The target is the tail terminator protein from Priunavirus.

Target sequence: MSNRLAIRKAYEQRIRECLDGTHPTEYFNTVPGALVGKFKTFEEIKQFPYIALNLGTETQDYQPSAQRWKYQPMTVMIFVKDNDDARREEALETLIYDLEKILDSHKKLRYTINRPDGGGDSGTIIDCSITSTGTDEGLLNPFALAEISFTVRYLTDTRLL

Starting minibinder sequence: SEEEVRAIIKPLSKGVQYLHKNGILSDPEFLMAVVPIFRLFLYLKREVAAAEDRRSGHHHHHH

The two are predicted to dock like this:
Amino acid sequence: MSNRLAIRKAYEQRIRECLDGTHPTEYFNTVPGALVGKFKTFEEIKQFPYIALNLGTETQDYQPSAQRWKYQPMTVMIFVKDNDDARREEALETLIYDLEKILDSHKKLRYTINRPDGGGDSGTIIDCSITSTGTDEGLLNPFALAEISFTVRYLTDTRLL
Amino acid sequence: SEEEVRAIIKPLSKGVQYLHKNGILSDPEFLMAVVPIFRLFLYLKREVAAAEDRRSGHHHHHH
Repeated sequence: MSNRLAIRKAYEQRIRECLDGTHPTEYFNTVPGALVGKFKTFEEIKQFPYIALNLGTETQDYQPSAQRWKYQPMTVMIFVKDNDDARREEALETLIYDLEKILDSHKKLRYTINRPDGGGDSGTIIDCSITSTGTDEGLLNPFALAEISFTVRYLTDTRLL
Repeated sequence: SEEEVRAIIKPLSKGVQYLHKNGILSDPEFLMAVVPIFRLFLYLKREVAAAEDRRSGHHHHHH
């Protein structure tokens, strides 16, 4: 299993845990865990809000110490539906706040990898940096969409692949 | 410009919104139609911002 798949899944799980309703003084929203995942086909997105994580194109830089820096761009997409303009805006913007807070609060995200022998390894990312946040700016009513782009930096050992 | 980007995106979104409002498109079908429009919108805004930054002849600190 690739590190970046494990990292995406770890972010999904962390978002689920943060927004599970047990942290009402830290986050505005409660989102059922089934509504956090990867981007689905249009037939599968039937309940809102929905939160989707996607992987972008990863880049790499080899180091003299037999290590490889990996730069994994990722996006979080937010899908909100509401017929009321004010409620729709607030729902989108409070989710943006919550998700940016989650990303900024987990700059040392731990993740686990399954080895082919059935055992597990763990890793920790080096850094998580938000690179942009954009919305549909009210152009898609009764829906509102946002995309938060961020980059995850991590290391792999070229001898242990 | 940014206004030109909105002028391109707005008619596309309004067409899909009409179909959705009239029950021709379900919520999932609407999203599949508008997600590419949304991503195009974000892409074009980034290109305009980059072009404005390059064309800006003098940068000042703004408050």

All structures and binding effects described here were inferred by computation, not observed in experiments.

## Variant 1: E2Q+F30H

In the starting design, the first reference, E2 lay near the like-charged target E137, and F30 packed against target F143. The predicted effect of E2Q+F30H on binding was a large reduction. No reliable binding pose emerged. Since E2Q should ease charge repulsion, the likelier cause was a polar histidine in an aromatic contact, although neither substitution was tested alone.

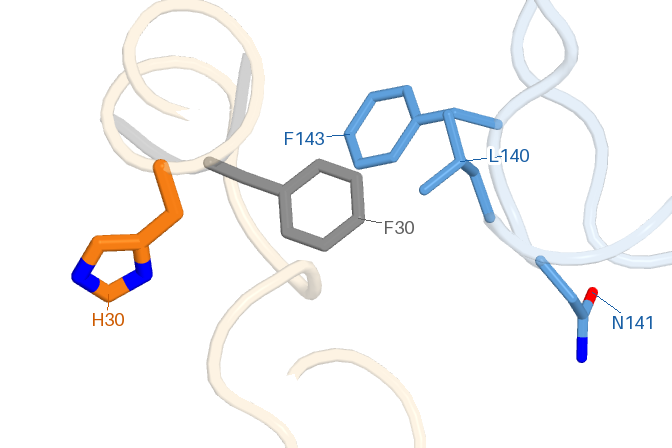
F30H beside target L140, N141 and F143, with the old side chain in gray, the new one in orange and target residues in blue. Only one of the repeated predictions is pictured each time, with dashes for its possible hydrogen bonds; the text counts only contacts that most of the models share.

## Variant 2: Q17H+M32Y

Q17, in the binder's first helix, hydrogen-bonded to the target backbone at L139 and N141, while M32, in the second helix, touched target F42. Q17H+M32Y made predicted binding much weaker. The binder could not be placed with confidence. Histidine may have failed to reproduce glutamine's hydrogen bonds, or tyrosine may have been too bulky.

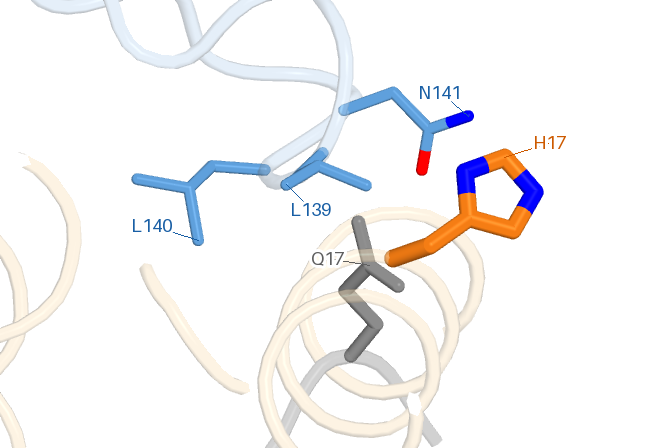
Q17H overlaid on the reference pose, near target L139, L140 and N141.

## Variant 3: K10R+M32Q

K10, in the first helix, rested on target L139, and M32 on target F42. The complex with the K10R+M32Q variant was predicted to bind more tightly than the reference. R10 and Q32 kept the same partners, so the contacts did not explain the gain. Both side chains can pack through their methylene groups while offering a polar tip to water, which may suit partly exposed positions. This variant became the reference.

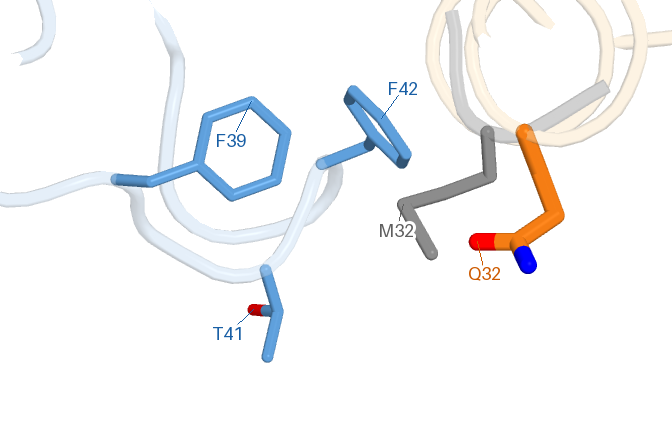
M32Q beside target F39, T41 and F42.

## Variant 4: R6K+Q32E

Binder R6 formed a salt bridge with target E137, and Q32 lay against target F42. It seemed that R6K+Q32E left predicted affinity about where it was. K6 preserved the salt bridge and E32 the packing, although binder R39 lost contact with target M77. Conserving charge at one position and shape at the other was apparently sufficient. The reference was retained.

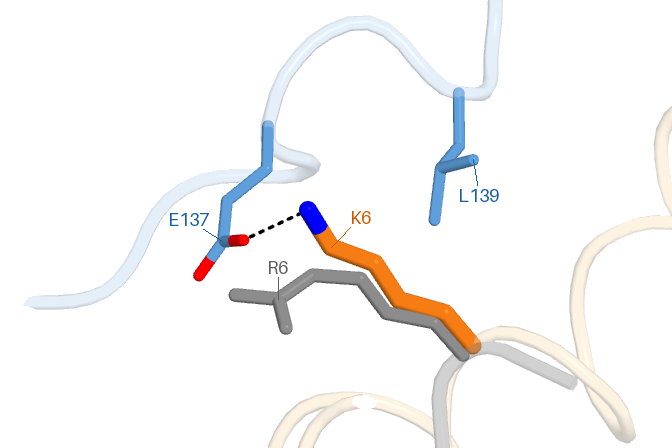
R6K near target E137 and L139.

## Variant 5: S13H+H20D

Along the first helix, S13 hydrogen-bonded to the backbone of target L139, and H20 touched target P142. After S13H+H20D, modelled binding deteriorated sharply. No dependable pose remained. Histidine probably could not fit the short hydrogen bond made by serine, and aspartate would be a poor packing partner for a proline ring.

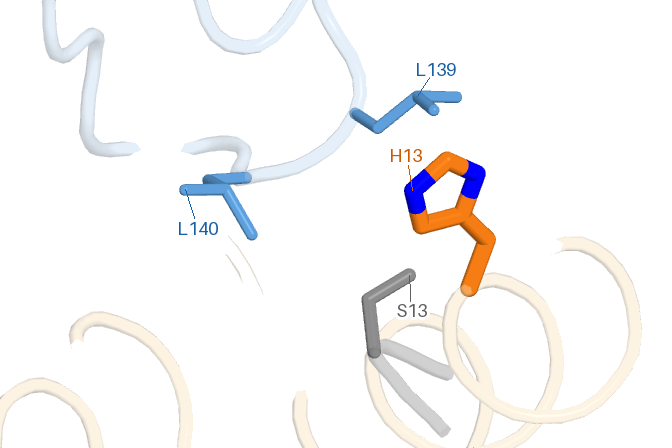
S13H next to target L139 and L140.

## Variant 6: L31V+V34I+R46L

In the second helix, L31 sat among target F42, F48, F79 and F143, and V34 touched target L140. R46 made a hydrogen bond to target S132 and a salt bridge with target E147. Judged against the reference, the computed effect of L31V+V34I+R46L was a large reduction in binding. The binder's placement became uncertain. Valine may have been too short for the phenylalanine cluster, but crowding by I34 or loss of the arginine's polar contacts could also have contributed.

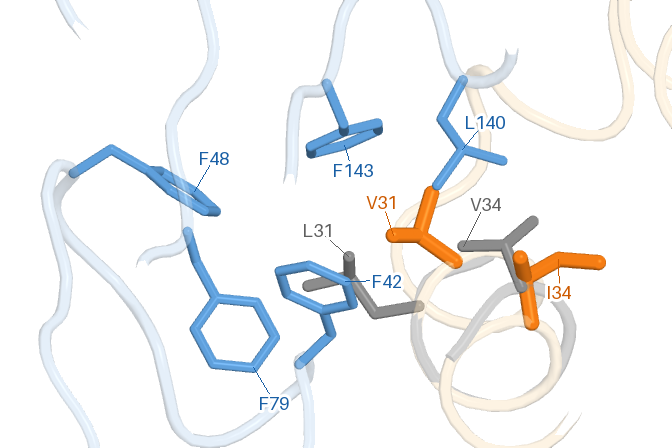
L31V+V34I among target F42, F48, F79, L140 and F143.

## Variant 7: R6F+L31I

Binder R6 paired with target E137, while L31 occupied the target's phenylalanine cluster. R6F+L31I made no appreciable difference to predicted binding. F6 gave up the salt bridge and packed against target L139. I31 kept target F48, F79 and F143 but lost F42, and binder V35 shifted from target F42 to F39. The cluster apparently accepted an isomer of leucine, and new packing may have offset the missing salt bridge. Neither substitution was carried forward.

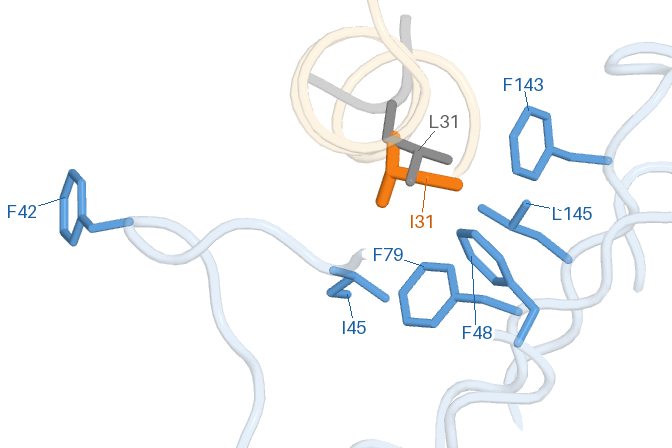
L31I among target F42, I45, F48, F79, F143 and L145.

## Variant 8: S13D+K45L

Binder S13 bonded to the backbone of target L139, and K45 formed a salt bridge with target E137. The complex with the S13D+K45L variant was predicted to bind far less tightly than the reference. No credible pose was found. Adding a negative charge and removing a positive one plausibly disfavored binding to a target loop carrying the acidic D136 and E137.

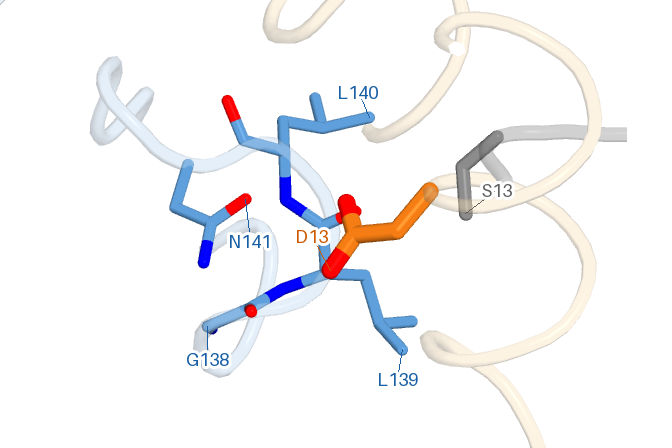
S13D superimposed on the reference pose, beside target G138, L139, L140 and N141.

## Variant 9: P28Y+F41N

In the second helix, P28 touched target F42 and E43, and F41 lay across target D136, E137 and L139. P28Y+F41N appeared to leave computed affinity much lower. Y28 kept proline's partners, but N41 made no lasting contact, and binder S13 lost its hydrogen bond. The small, polar asparagine probably could not support the target loop as the phenyl ring had, though a cost from tyrosine could not be excluded.

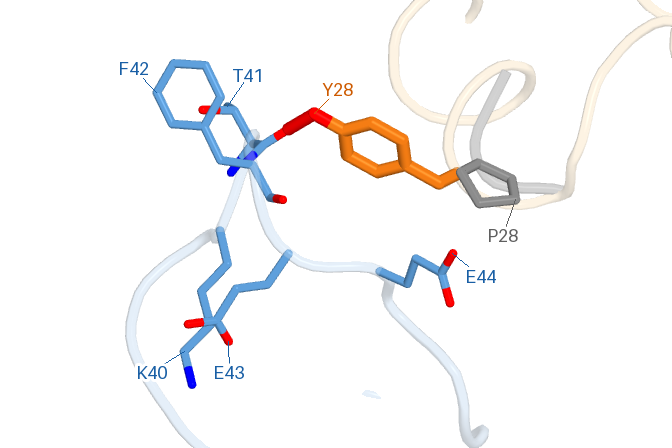
P28Y near target K40, T41, F42, E43 and E44.

## Variant 10: P11G+P28A+V34A

Binder P11 had no persistent target contact, P28 touched target F42 and E43, and V34 touched target L140. After P11G+P28A+V34A, predicted binding improved. Both alanines kept the existing partners, and G11 remained out of steady contact. Binder I9 gained packing with target L139, and V35 replaced R39 against target M77. Proline lacks the amide hydrogen used in helical bonding, so removing the prolines may have let the helices settle differently, as might the smaller side chain at position 34. All three substitutions entered the reference.

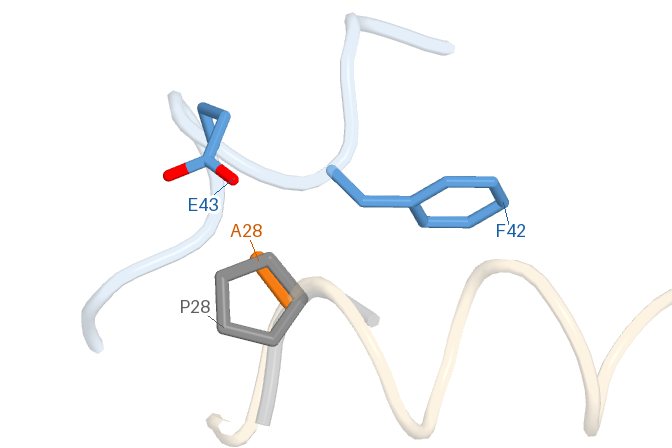
P28A beside target F42 and E43.

## Variant 11: Q17H+F38I

Binder Q17 bonded to the target backbone at L139 and N141, while F38 covered target M77, T135, D136, L145, A146 and E147. The effect of Q17H+F38I on modelled binding was a large reduction. H17 retained only the bond to N141. I38 kept target D136 and L145 but otherwise traded its contacts for L139 and L140. Among other rearrangements, binder I9 and S13 lost their hold on target L139. Weaker anchoring of the loop and poorer coverage of the target's strands by the branched isoleucine were both plausible causes.

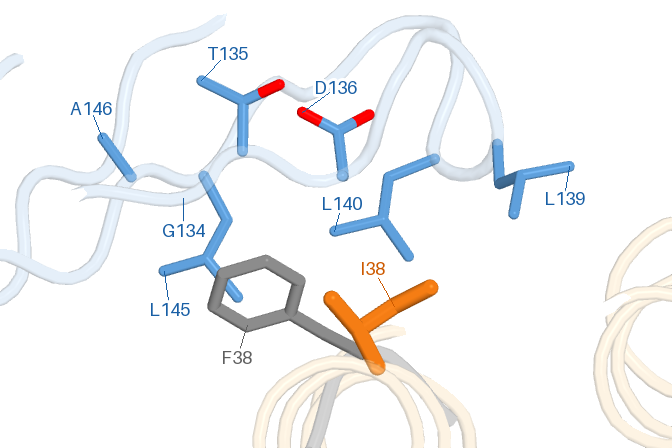
F38I with target G134, T135, D136, L139, L140, L145 and A146.

## Variant 12: D27K+L31Q

Binder D27 formed a salt bridge with target K81 and touched F143, while L31 contacted target F48, F79 and F143. D27K+L31Q was predicted to make binding much weaker. The complex had no well-defined arrangement. Lysine would face a like charge and glutamine would put a polar amide among aromatic rings, so either could have been responsible.

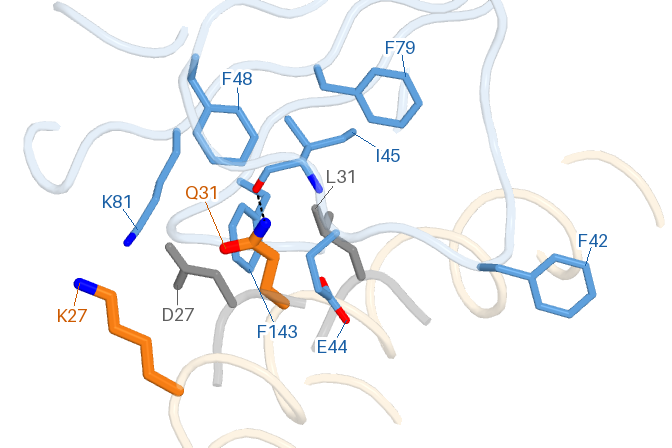
D27K+L31Q near target F42, F48, F79, K81 and F143.

## Variant 13: R6Y+D27Y+L31M

Binder R6 and D27 formed salt bridges with target E137 and K81, respectively, and L31 sat in the phenylalanine cluster. The R6Y+D27Y+L31M variant was expected to bind the target far less tightly than the reference. It yielded no trustworthy pose. Because variant 7 had tolerated an aromatic residue at position 6, the more likely causes were loss of the D27 salt bridge or a poor fit of the longer, flexible methionine.

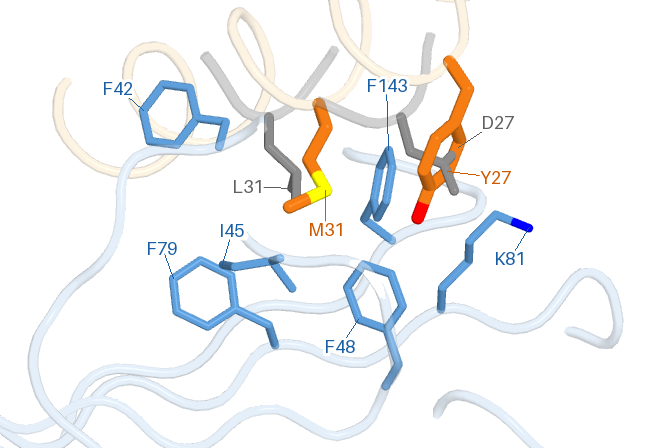
D27Y+L31M among target F42, I45, F48, F79, K81 and F143.

## Variant 14: R6K+S13H+H60S

Binder R6 contacted target E137 and L139, S13 bonded to the L139 backbone, and H60, in the binder's tail, had no stable partner. It seemed that R6K+S13H+H60S left predicted affinity lower. K6 kept the salt bridge but not the packing, and S60 remained unengaged. H13 lost the hydrogen bond and leaned on target L140, against which binder Q17 no longer packed. Since R6K had been tolerated in variant 4, S13H was the probable cause.

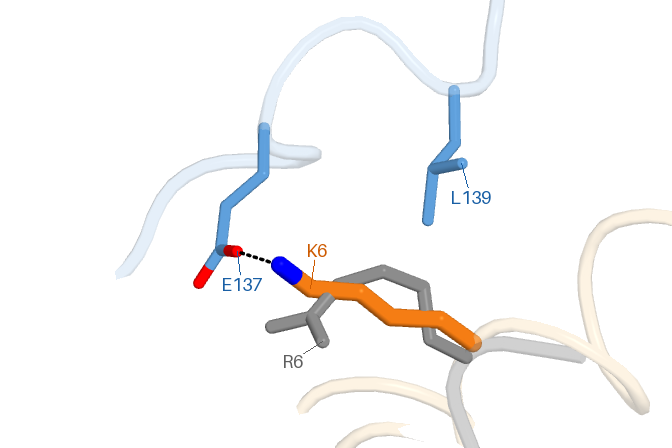
R6K beside target E137 and L139.

## Variant 15: Q17R+Q32E

Binder Q17 engaged the target loop from L139 to N141, and Q32 touched target F42. After Q17R+Q32E, computed binding remained comparable. R17 kept the backbone bond to L139, packed against L140 and N141, and hydrogen-bonded to N141, though no longer to its backbone. E32 still touched target F42. A flexible hydrogen-bond donor could apparently stand in for Q17. The reference was unchanged.

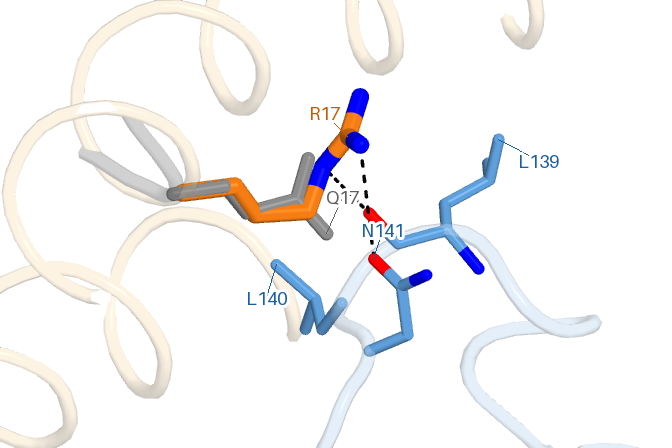
Q17R alongside target L139, L140 and N141.

## Variant 16: I9G+F38E

Binder I9 rested on target L139, and F38 covered the patch including target M77, D136, L145 and E147. The predicted effect of I9G+F38E was a large loss of binding. The binder could not be positioned reliably. Glycine removed a hydrophobic side chain, and glutamate would bring a negative charge near two acidic target residues, so both were probably unfavorable.

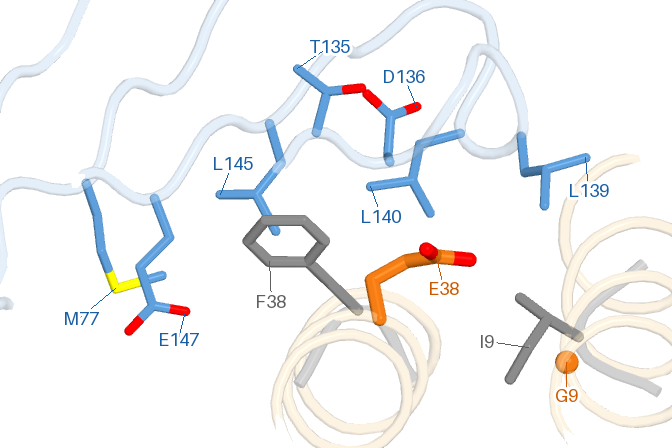
I9G+F38E with target M77, T135, D136, L139, L140, L145 and E147.

## Variant 17: Y18R+R39H

Y18, in the first helix, made no consistent target contact, and R39, in the second, formed a salt bridge with target E147. Y18R+R39H made predicted binding stronger. H39 hydrogen-bonded to E147, R18 found no steady partner, and binder E2 no longer lay close to target E137. A more compact polar contact and reduced repulsion may have helped, but the contacts did not establish which substitution mattered. This variant became the reference.

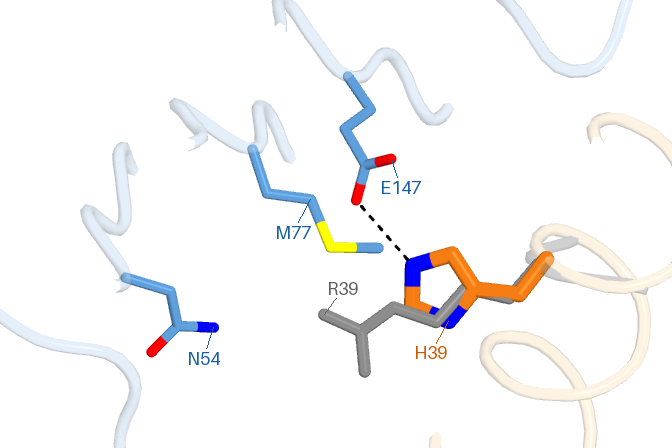
R39H near target N54, M77 and E147.

## Variant 18: S13H+V16A

Binder S13 bonded to the backbone of target L139, whereas nearby V16 had no regular target contact. The complex with the S13H+V16A variant was predicted to bind less tightly than the reference. H13 again exchanged the hydrogen bond for packing against target L140, which this time lost contact with binder A34. A16 stayed unengaged. Together with variants 5 and 14, this suggested that position 13 favored serine's small hydroxyl group.

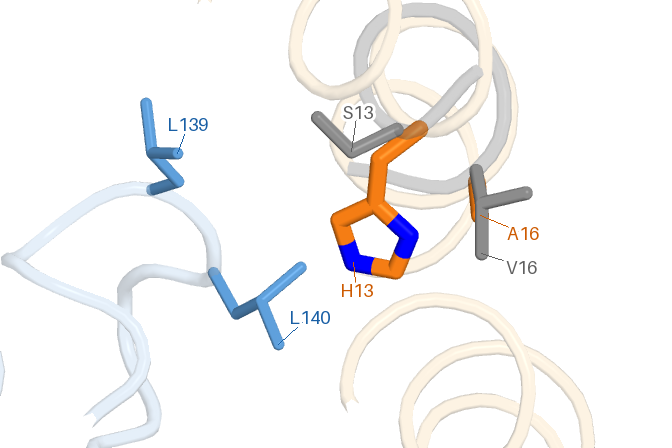
S13H+V16A beside target L139 and L140.

## The final design and the target's preferences

The best design was variant 17, which carried K10R+P11G+Y18R+P28A+M32Q+V34A+R39H and was predicted to bind far better than the starting minibinder.

Final sequence: SEEEVRAIIRGLSKGVQRLHKNGILSDAEFLQAAVPIFHLFLYLKREVAAAEDRRSGHHHHHH

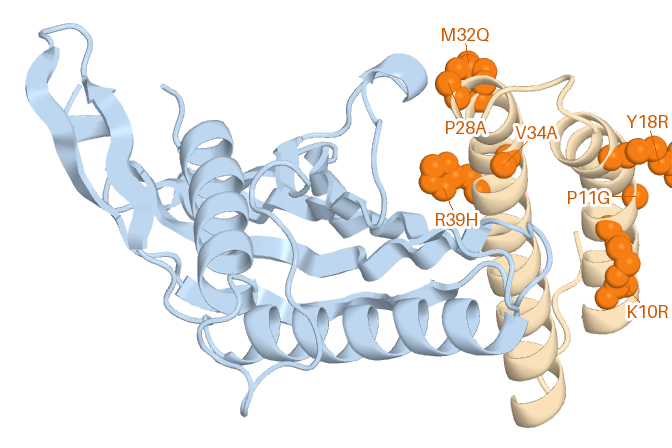
The whole final complex, with the target in pale blue, the binder in pale orange and side chains that differ from the start as orange spheres.

The predictions favored a hydrophobic face on the binder's second helix: leucine or isoleucine at position 31 in the target's phenylalanine cluster, F38 over target M77 and L145, and F30 and F41 against target F143 and the D136–L139 loop, respectively. On the first helix, they favored I9 and R10 against target L139, with serine at position 13 and glutamine or arginine at position 17 bonding to the loop backbone. Around this core, the preferred designs paired D27 with target K81, R6 and K45 with target E137, and H39 with target E147. Binder positions 6 and 32 accepted several side chains, and alanine sufficed at 28 and 34.

The predictions disfavored variants with polar or charged replacements on the hydrophobic face, histidine at binder position 13 or 17, added negative charge near the target's acidic residues, or loss of the D27 or K45 salt bridge. Because every variant combined substitutions, each of these position-specific preferences remained an inference.